Designing a minibinder against EnhB

A binder at this site on Enhanced entry protein EnhB, from Legionellaceae, must satisfy the backbone hydrogen bonds of an exposed strand while covering a hydrophobic patch bordered by charges. All structures and binding effects described here are computed predictions, not laboratory measurements.

Target sequence: MRIFAFLYCLLLSFYATAESTLPSGCQAVTVQGESVTLKTKTSSLFFIHNLTDADLWITHPVTNPGASAGWTSRLKSGNWSALALKKGPFILNCIESRPGHEQQSPCEGAIAVCQWKAKGVKIPANAKKTTFWVAEDMSLSGLIAAVGARGFVIPVAKSDE

Starting binder, 79 residues: MEIKKADINIKAVREDGINEYPLIATVGDKKYYFDAYESKKDVKEATEDVVHLIKFILEKEHKGTKFIVKYKLEFEEEQ

Predicted starting complex, target first:
Amino acid sequence: MRIFAFLYCLLLSFYATAESTLPSGCQAVTVQGESVTLKTKTSSLFFIHNLTDADLWITHPVTNPGASAGWTSRLKSGNWSALALKKGPFILNCIESRPGHEQQSPCEGAIAVCQWKAKGVKIPANAKKTTFWVAEDMSLSGLIAAVGARGFVIPVAKSDE
Amino acid sequence: MEIKKADINIKAVREDGINEYPLIATVGDKKYYFDAYESKKDVKEATEDVVHLIKFILEKEHKGTKFIVKYKLEFEEEQ
């Protein structure tokens, strides 16, 4: 048995996952490659976090399959936005926001996305009929307050109140 | 290399009872919904960023084509 060699390797592999910054009850959405596809059969609330040091355009261009109109929001470095999505699939792209020097950015590594699952989440009736930005470009605590002010109920920790 | 012109129509429409201007850009038959802004000054400042983004998107969708863009900004309020 070569147990002692395993102990050295185990000390090198305890790195934490990136999931520690997401609010409790908001389930991570896989973000791989150039874009992220938001999937839901019914109205859902998504949070989006800019992980980079750059400002981003978060876009749903009309040229994507299934798009009816483009949605675009600017998201400053480290800030959060909330999207109410009536029905998926809904594709988001990431573009680095430098006027005159815009650059396509892979969404992988640039944004974290999570979805509030139906258990413990209430979506107001007027929000179930459309897709829209509920609140944009703010701190996480500000975003939580803003979605609450618009009638969404989400299960969040109370220690930061 | 091809050079084309694009006309970008930007409207900032203030709805009754709302103290903000959602910015909507139209290019041909395409419509883009942008952020809402609290003042006409903020809309004017954001417009350059919006125009740059739209030019970038057009050139990305039409590889080998450069776009010369013109834009018009119009404020609309319910009376």

The binder's third strand pairs with target Gly70 and Thr72, and its helix lies over target Trp57 and Ile95. Each variant is made from and compared with the reference, the best design so far. Mutated residues always belong to the binder, and their contact partners to the target.

1. Proline goes in place of Tyr33, and leucine in place of Glu61, a helix residue with no stable contact. The tyrosine rests on target Ala69 and Trp71 and forms backbone hydrogen bonds with Gly70 and Thr72. This variant is a poorer predicted binder. Pro33 keeps the Thr72 bond but loses the one to Gly70, probably because proline has no amide hydrogen to donate.

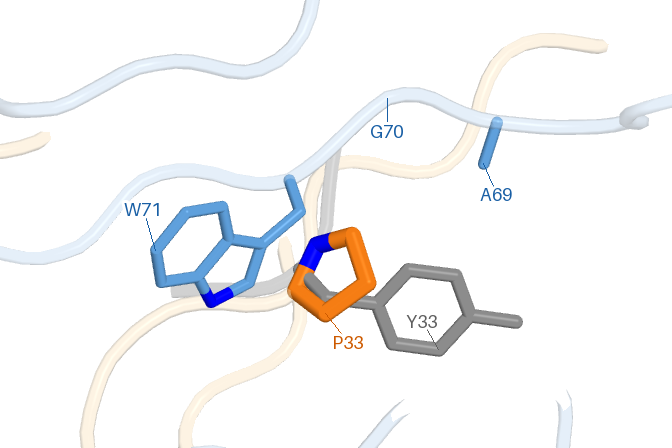
Proline in place of Tyr33 beside target Ala69, Gly70 and Trp71, with the old side chain gray, the new one orange and target residues blue. In every panel, a dashed line is a polar contact in that particular model; the text goes by what most predictions agree on, which may be fewer bonds.

2. On the pairing strand, alanine stands in place of Lys31 and leucine in place of Asp35. Lys31 pairs with target Gly70, while Asp35 hydrogen-bonds to Ser73 and the Arg74 backbone, close to Glu136. The variant comes out far behind in the prediction. Ala31 only grazes Val62, and Leu35 lies against Trp133 and Glu136. The lost hydrogen bonds likely outweigh any relief from separating two acids.

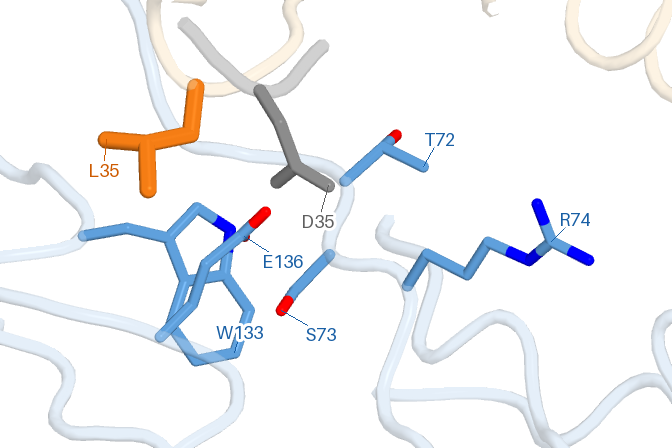
Leucine in place of Asp35, with target Ser73, Arg74, Trp133 and Glu136.

3. The helix takes arginine in place of His52, which touches target Pro99 and Gly100, and phenylalanine in place of Leu53, which covers Trp57 and Ile95. The pair is computed to be favorable, and this variant becomes the reference. Arg52 forms a salt bridge with Glu102, despite approaching the positive Arg74. Phe53 keeps the leucine's partners and adds Thr59 and Thr72. Charge pairing, fuller packing or both could account for the gain.

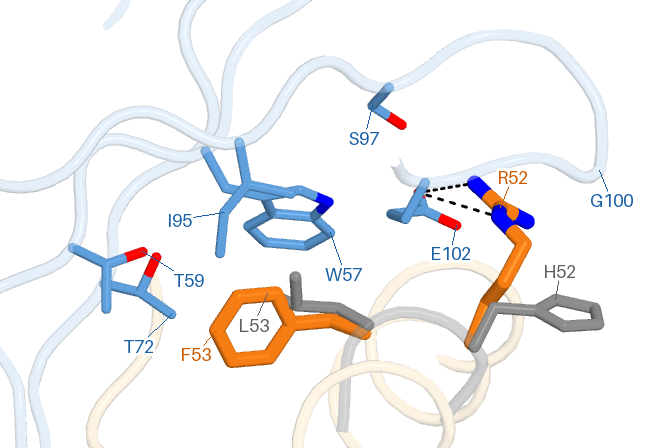
Arginine in place of His52 and phenylalanine in place of Leu53, with target Trp57, Thr59, Thr72, Ile95 and Glu102.

4. Glutamate in place of Lys31 accompanies isoleucine in place of Phe53. The lysine contacts target Ala69 and Gly70, and the ring spans the hydrophobic patch. These mutations are expected to hurt considerably. Glu31 loses the Gly70 backbone bond, and Ile53 reaches only Trp57 and Ile95, suggesting that both strand and helix sit more loosely.

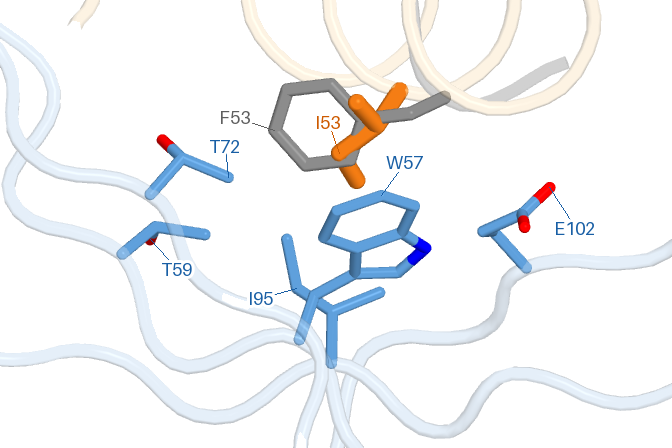
Isoleucine in place of Phe53, with target Trp57, Thr59, Thr72 and Ile95.

5. This variant has isoleucine in place of Tyr33, over target Ala69 and Trp71, and tryptophan in place of Phe56, a helix residue touching Ile95, Glu102, Gln103 and Gln104. It is a much poorer predicted binder. Ile33 retains the tyrosine's contacts, while Trp56 gives up Gln104 and bonds to the Glu102 backbone. Binder Tyr32 and Arg52 lose some packing, but these modest changes hardly explain so large a drop.

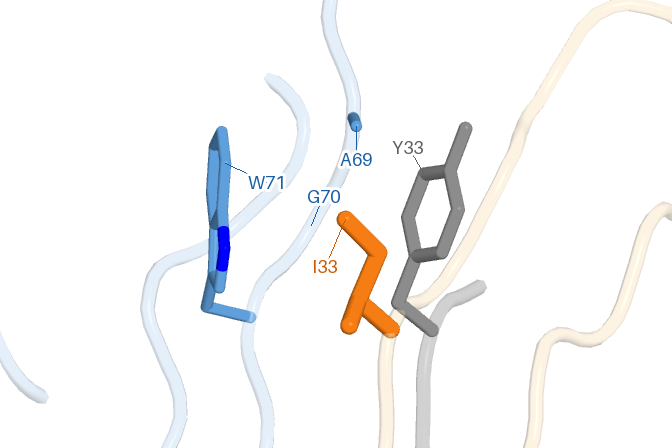
Isoleucine in place of Tyr33, with target Ala69, Gly70 and Trp71.

6. Histidine goes in place of Asp29, a loop residue that brushes target Ser68, and arginine in place of Lys60, which hydrogen-bonds from the helix to Gln104. The combination is computed to be unfavorable. Arg60 keeps that bond and His29 has no lasting partner. Binder Tyr32 leaves Val62 and Tyr33 leaves Ala69, so the cost may be indirect.

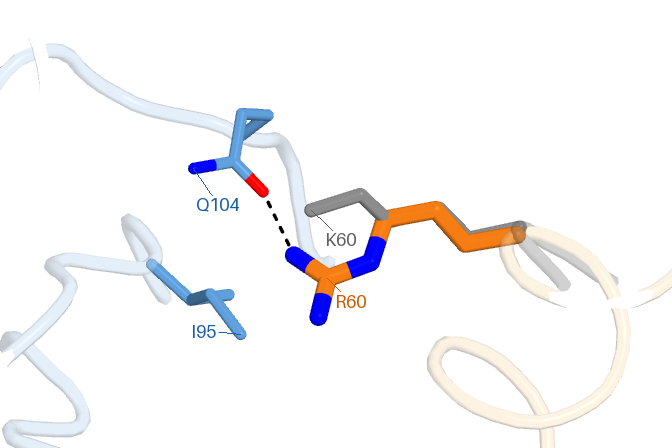
Arginine in place of Lys60, with target Ile95 and Gln104.

7. Proline in place of Asp35, the partner of target Ser73 and Arg74, comes with threonine in place of binder Glu74, a fourth-strand residue without stable contacts. In the prediction, the variant comes out far behind. No reliable binding pose emerges. Proline removes both the carboxylate and a backbone amide hydrogen, which could unsettle the pairing strand.

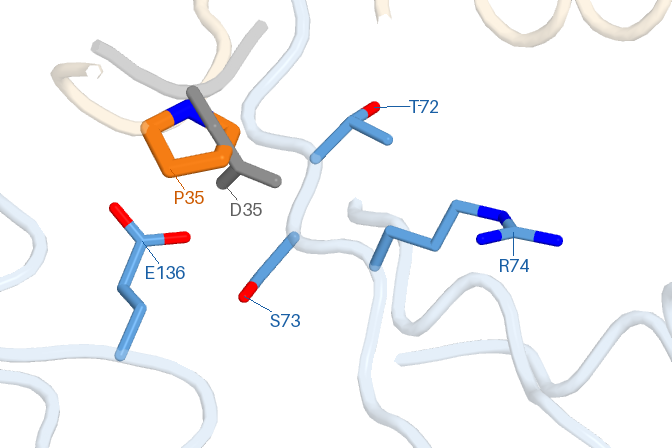
Proline in place of Asp35, with target Thr72, Ser73, Arg74 and Glu136.

8. Proline in place of Asp35 is now paired with phenylalanine in place of Val50, a helix residue that just reaches target Trp57. The pair is computed to be strongly unfavorable. The binder again cannot be placed with confidence, and the shared proline is the natural suspect.

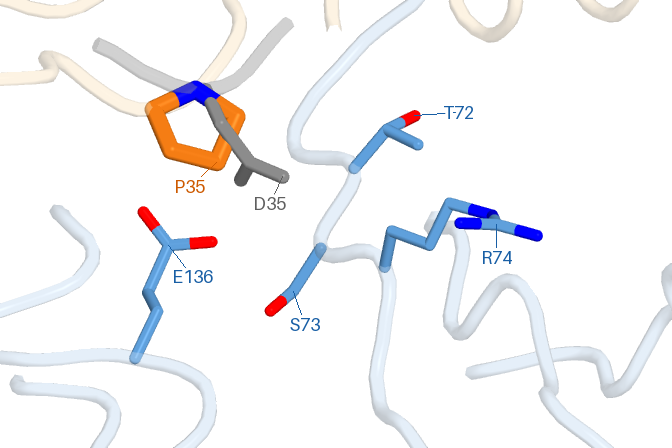
Proline in place of Asp35, beside target Ser73, Arg74 and Glu136.

9. Asparagine stands in place of Asp35, next to target Ser73 and Arg74, and leucine in place of binder Ile57, which skims Ile95 from the helix. The result is a far poorer predicted binder. Leu57 remains peripheral. Asn35 holds the Arg74 backbone but loses Ser73, hinting that this bond matters more than removing the charge near Glu136.

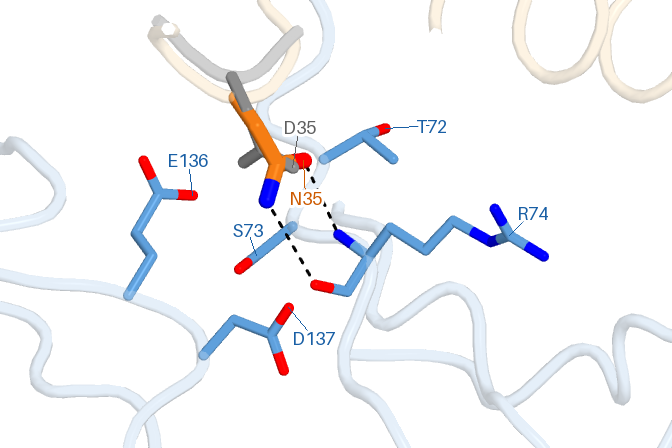
Asparagine in place of Asp35, with target Ser73, Arg74, Glu136 and Asp137.

10. Histidine goes in place of Ala36, a strand residue in faint contact with target Glu136, and valine in place of Phe56, which covers Ile95 and Glu102 through Gln104. Together they are expected to hurt badly, and the pose becomes uncertain. Valine may be too short to replace the ring, or histidine may crowd the strand.

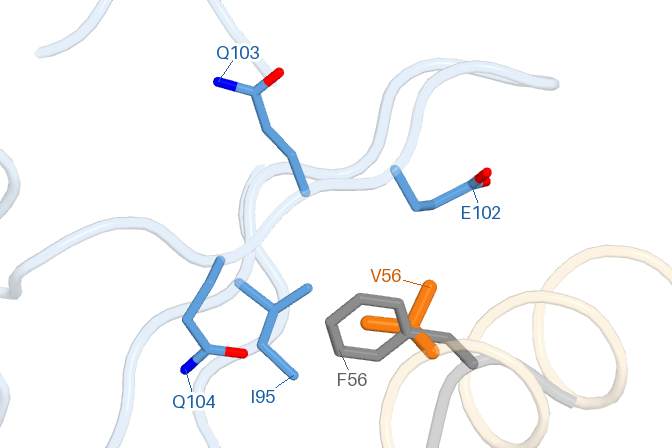
Valine in place of Phe56, with target Ile95, Glu102, Gln103 and Gln104.

11. Serine in place of Ala36 joins phenylalanine in place of Val50. The old residues only graze target Glu136 and Trp57, respectively. This variant comes out ahead in the prediction and becomes the reference. The pose shifts, with Phe50 lying across Thr72, Ser73 and Arg74 and Ser36 still marginal. Binder Tyr32 gains a hydrogen bond to the Val62 backbone and Asp49 gains one to Trp57, although Phe34 leaves Trp57. The new ring plausibly fills unused space, but serine may contribute too.

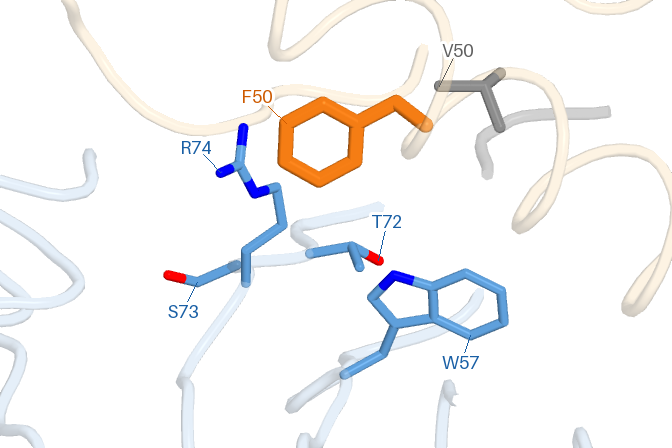
Phenylalanine in place of Val50, with target Trp57, Thr72, Ser73 and Arg74.

12. The helix receives methionine in place of Phe53 and glutamine in place of Phe56, two rings that now both contact target Trp57 and Ile95. The change is computed to be very unfavorable and yields no dependable pose. Flexible side chains, one of them polar, probably cover this patch less well than flat rings.

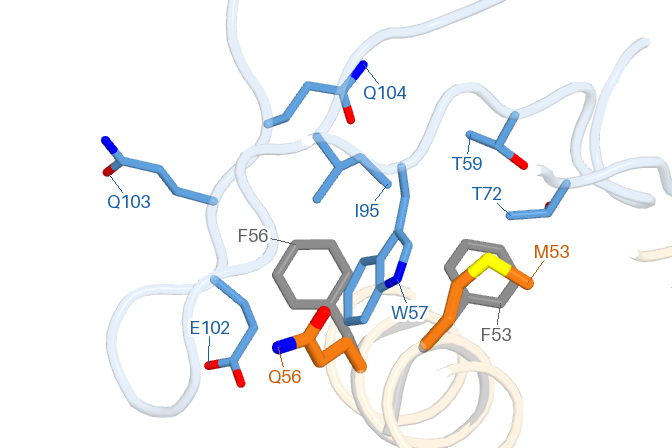
Methionine in place of Phe53 and glutamine in place of Phe56, overlaid on the reference pose with target Trp57, Thr59, Ile95 and Glu102.

13. Phenylalanine goes in place of Tyr32, and arginine in place of Lys60, the partner of target Gln104. From the pairing strand, Tyr32 touches Pro61, Val62 and Gly70 and bonds to the Val62 backbone. The variant is a much poorer predicted binder. Arg60 retains its bond, but Phe32 merely brushes Gly70, and binder Phe50 slips off Thr72 and Arg74. The tyrosine hydroxyl may anchor the pose, although Arg60 also appeared in variant 6 and could share the cost.

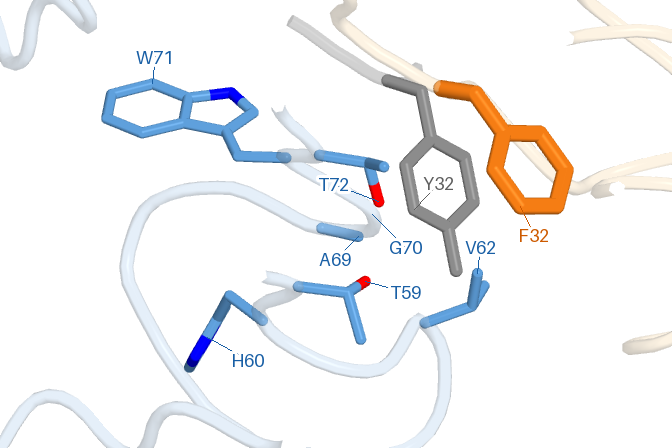
Phenylalanine in place of Tyr32, with target His60, Val62 and Gly70.

14. Leucine stands in place of both Tyr33, which lies on target Ala69 and Trp71, and Phe56, which meets Trp57, Ile95, Glu102 and Gln103. This is expected to hurt greatly. The pose is too uncertain to read contacts from, but hydrophobicity alone seems insufficient at one or both positions.

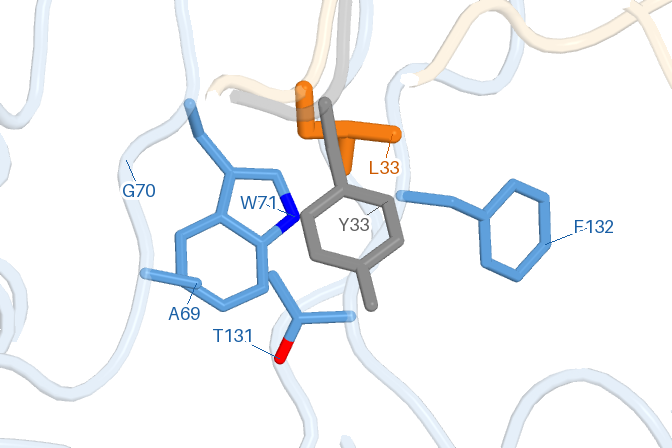
Leucine in place of Tyr33, overlaid on the reference pose with target Ala69, Gly70 and Trp71.

15. Glutamate in place of Asp35, which bonds to target Ser73 and Arg74, comes with valine in place of Phe53, which spans Trp57, Thr59, Thr72 and Ile95. The variant falls far behind in the prediction, with no trustworthy placement. The longer acid may overshoot its partners, and valine may leave the patch underfilled.

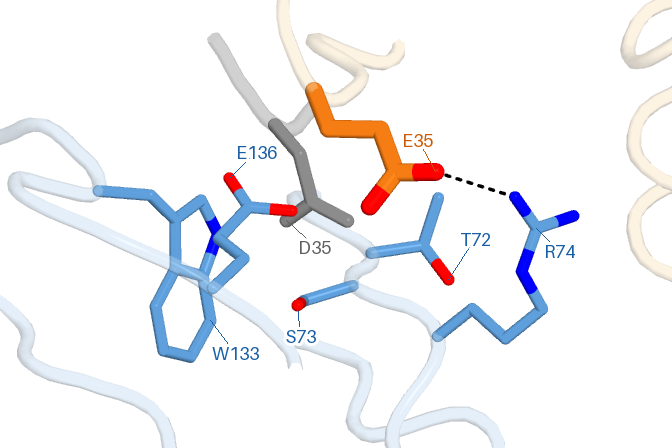
Glutamate in place of Asp35, with target Ser73, Arg74, Trp133 and Glu136.

16. Alanine goes in place of Asp35 and tyrosine in place of Phe50, two residues that both contact target Ser73 and Arg74. The pair is computed to be highly unfavorable, and the binding geometry is unresolved. Alanine cannot make side-chain hydrogen bonds, a likely cost, and the tyrosine hydroxyl may be hard to accommodate.

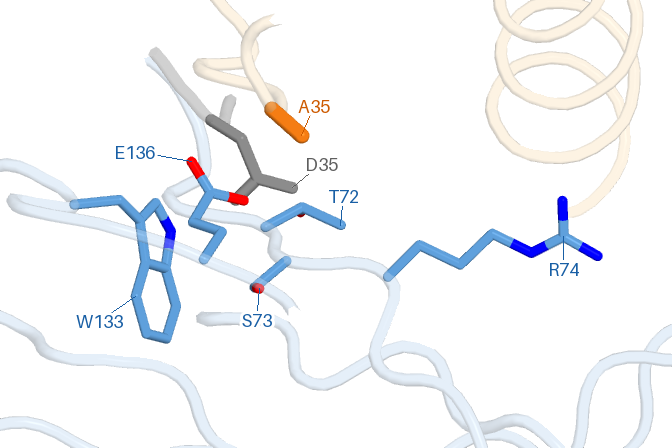
Alanine in place of Asp35, with target Thr72, Ser73, Arg74 and Glu136.

The best design is variant 11, a far better predicted binder than the start. It carries Arg52 and Phe53 from variant 3 together with Ser36 and Phe50, and its interface is modelled with confidence.

Final sequence: MEIKKADINIKAVREDGINEYPLIATVGDKKYYFDSYESKKDVKEATEDFVRFIKFILEKEHKGTKFIVKYKLEFEEEQ

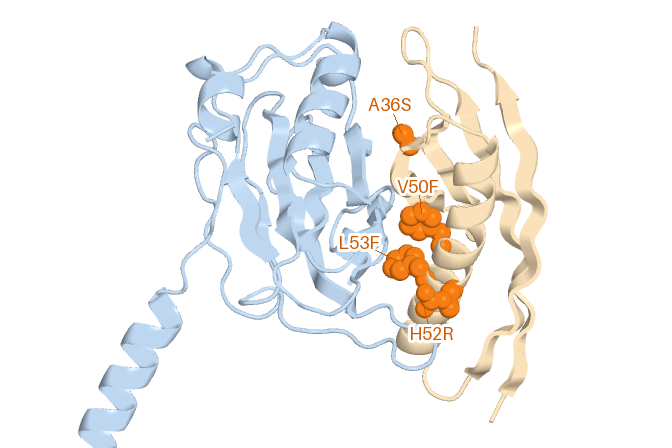
The whole final complex, with the target pale blue, the binder pale orange and side chains that differ from the start as orange spheres.

The predictions favor a binder strand paired with target Gly70 and Thr72. On it, Tyr32 bonds to the Val62 backbone, Tyr33 covers Ala69 and Trp71, and the short carboxylate of Asp35 engages Ser73 and Arg74 despite nearby Glu136. On the binder helix they favor phenylalanines: Phe50 against target Thr72 through Arg74, and Phe53 and Phe56 over Trp57 and Ile95. Polar contacts surround these rings, with binder Asp49 and Arg52 forming salt bridges to Arg74 and Glu102, and Lys60 bonding to Gln104.

Because mutations came in pairs, each single-position preference is an inference. With that caution, the predictions argue against proline in the pairing strand, replacing binder Asp35 even with a close relative, removing the Tyr32 hydroxyl, putting nonaromatic side chains at binder positions 33, 53 or 56, and enlarging Phe56 to tryptophan.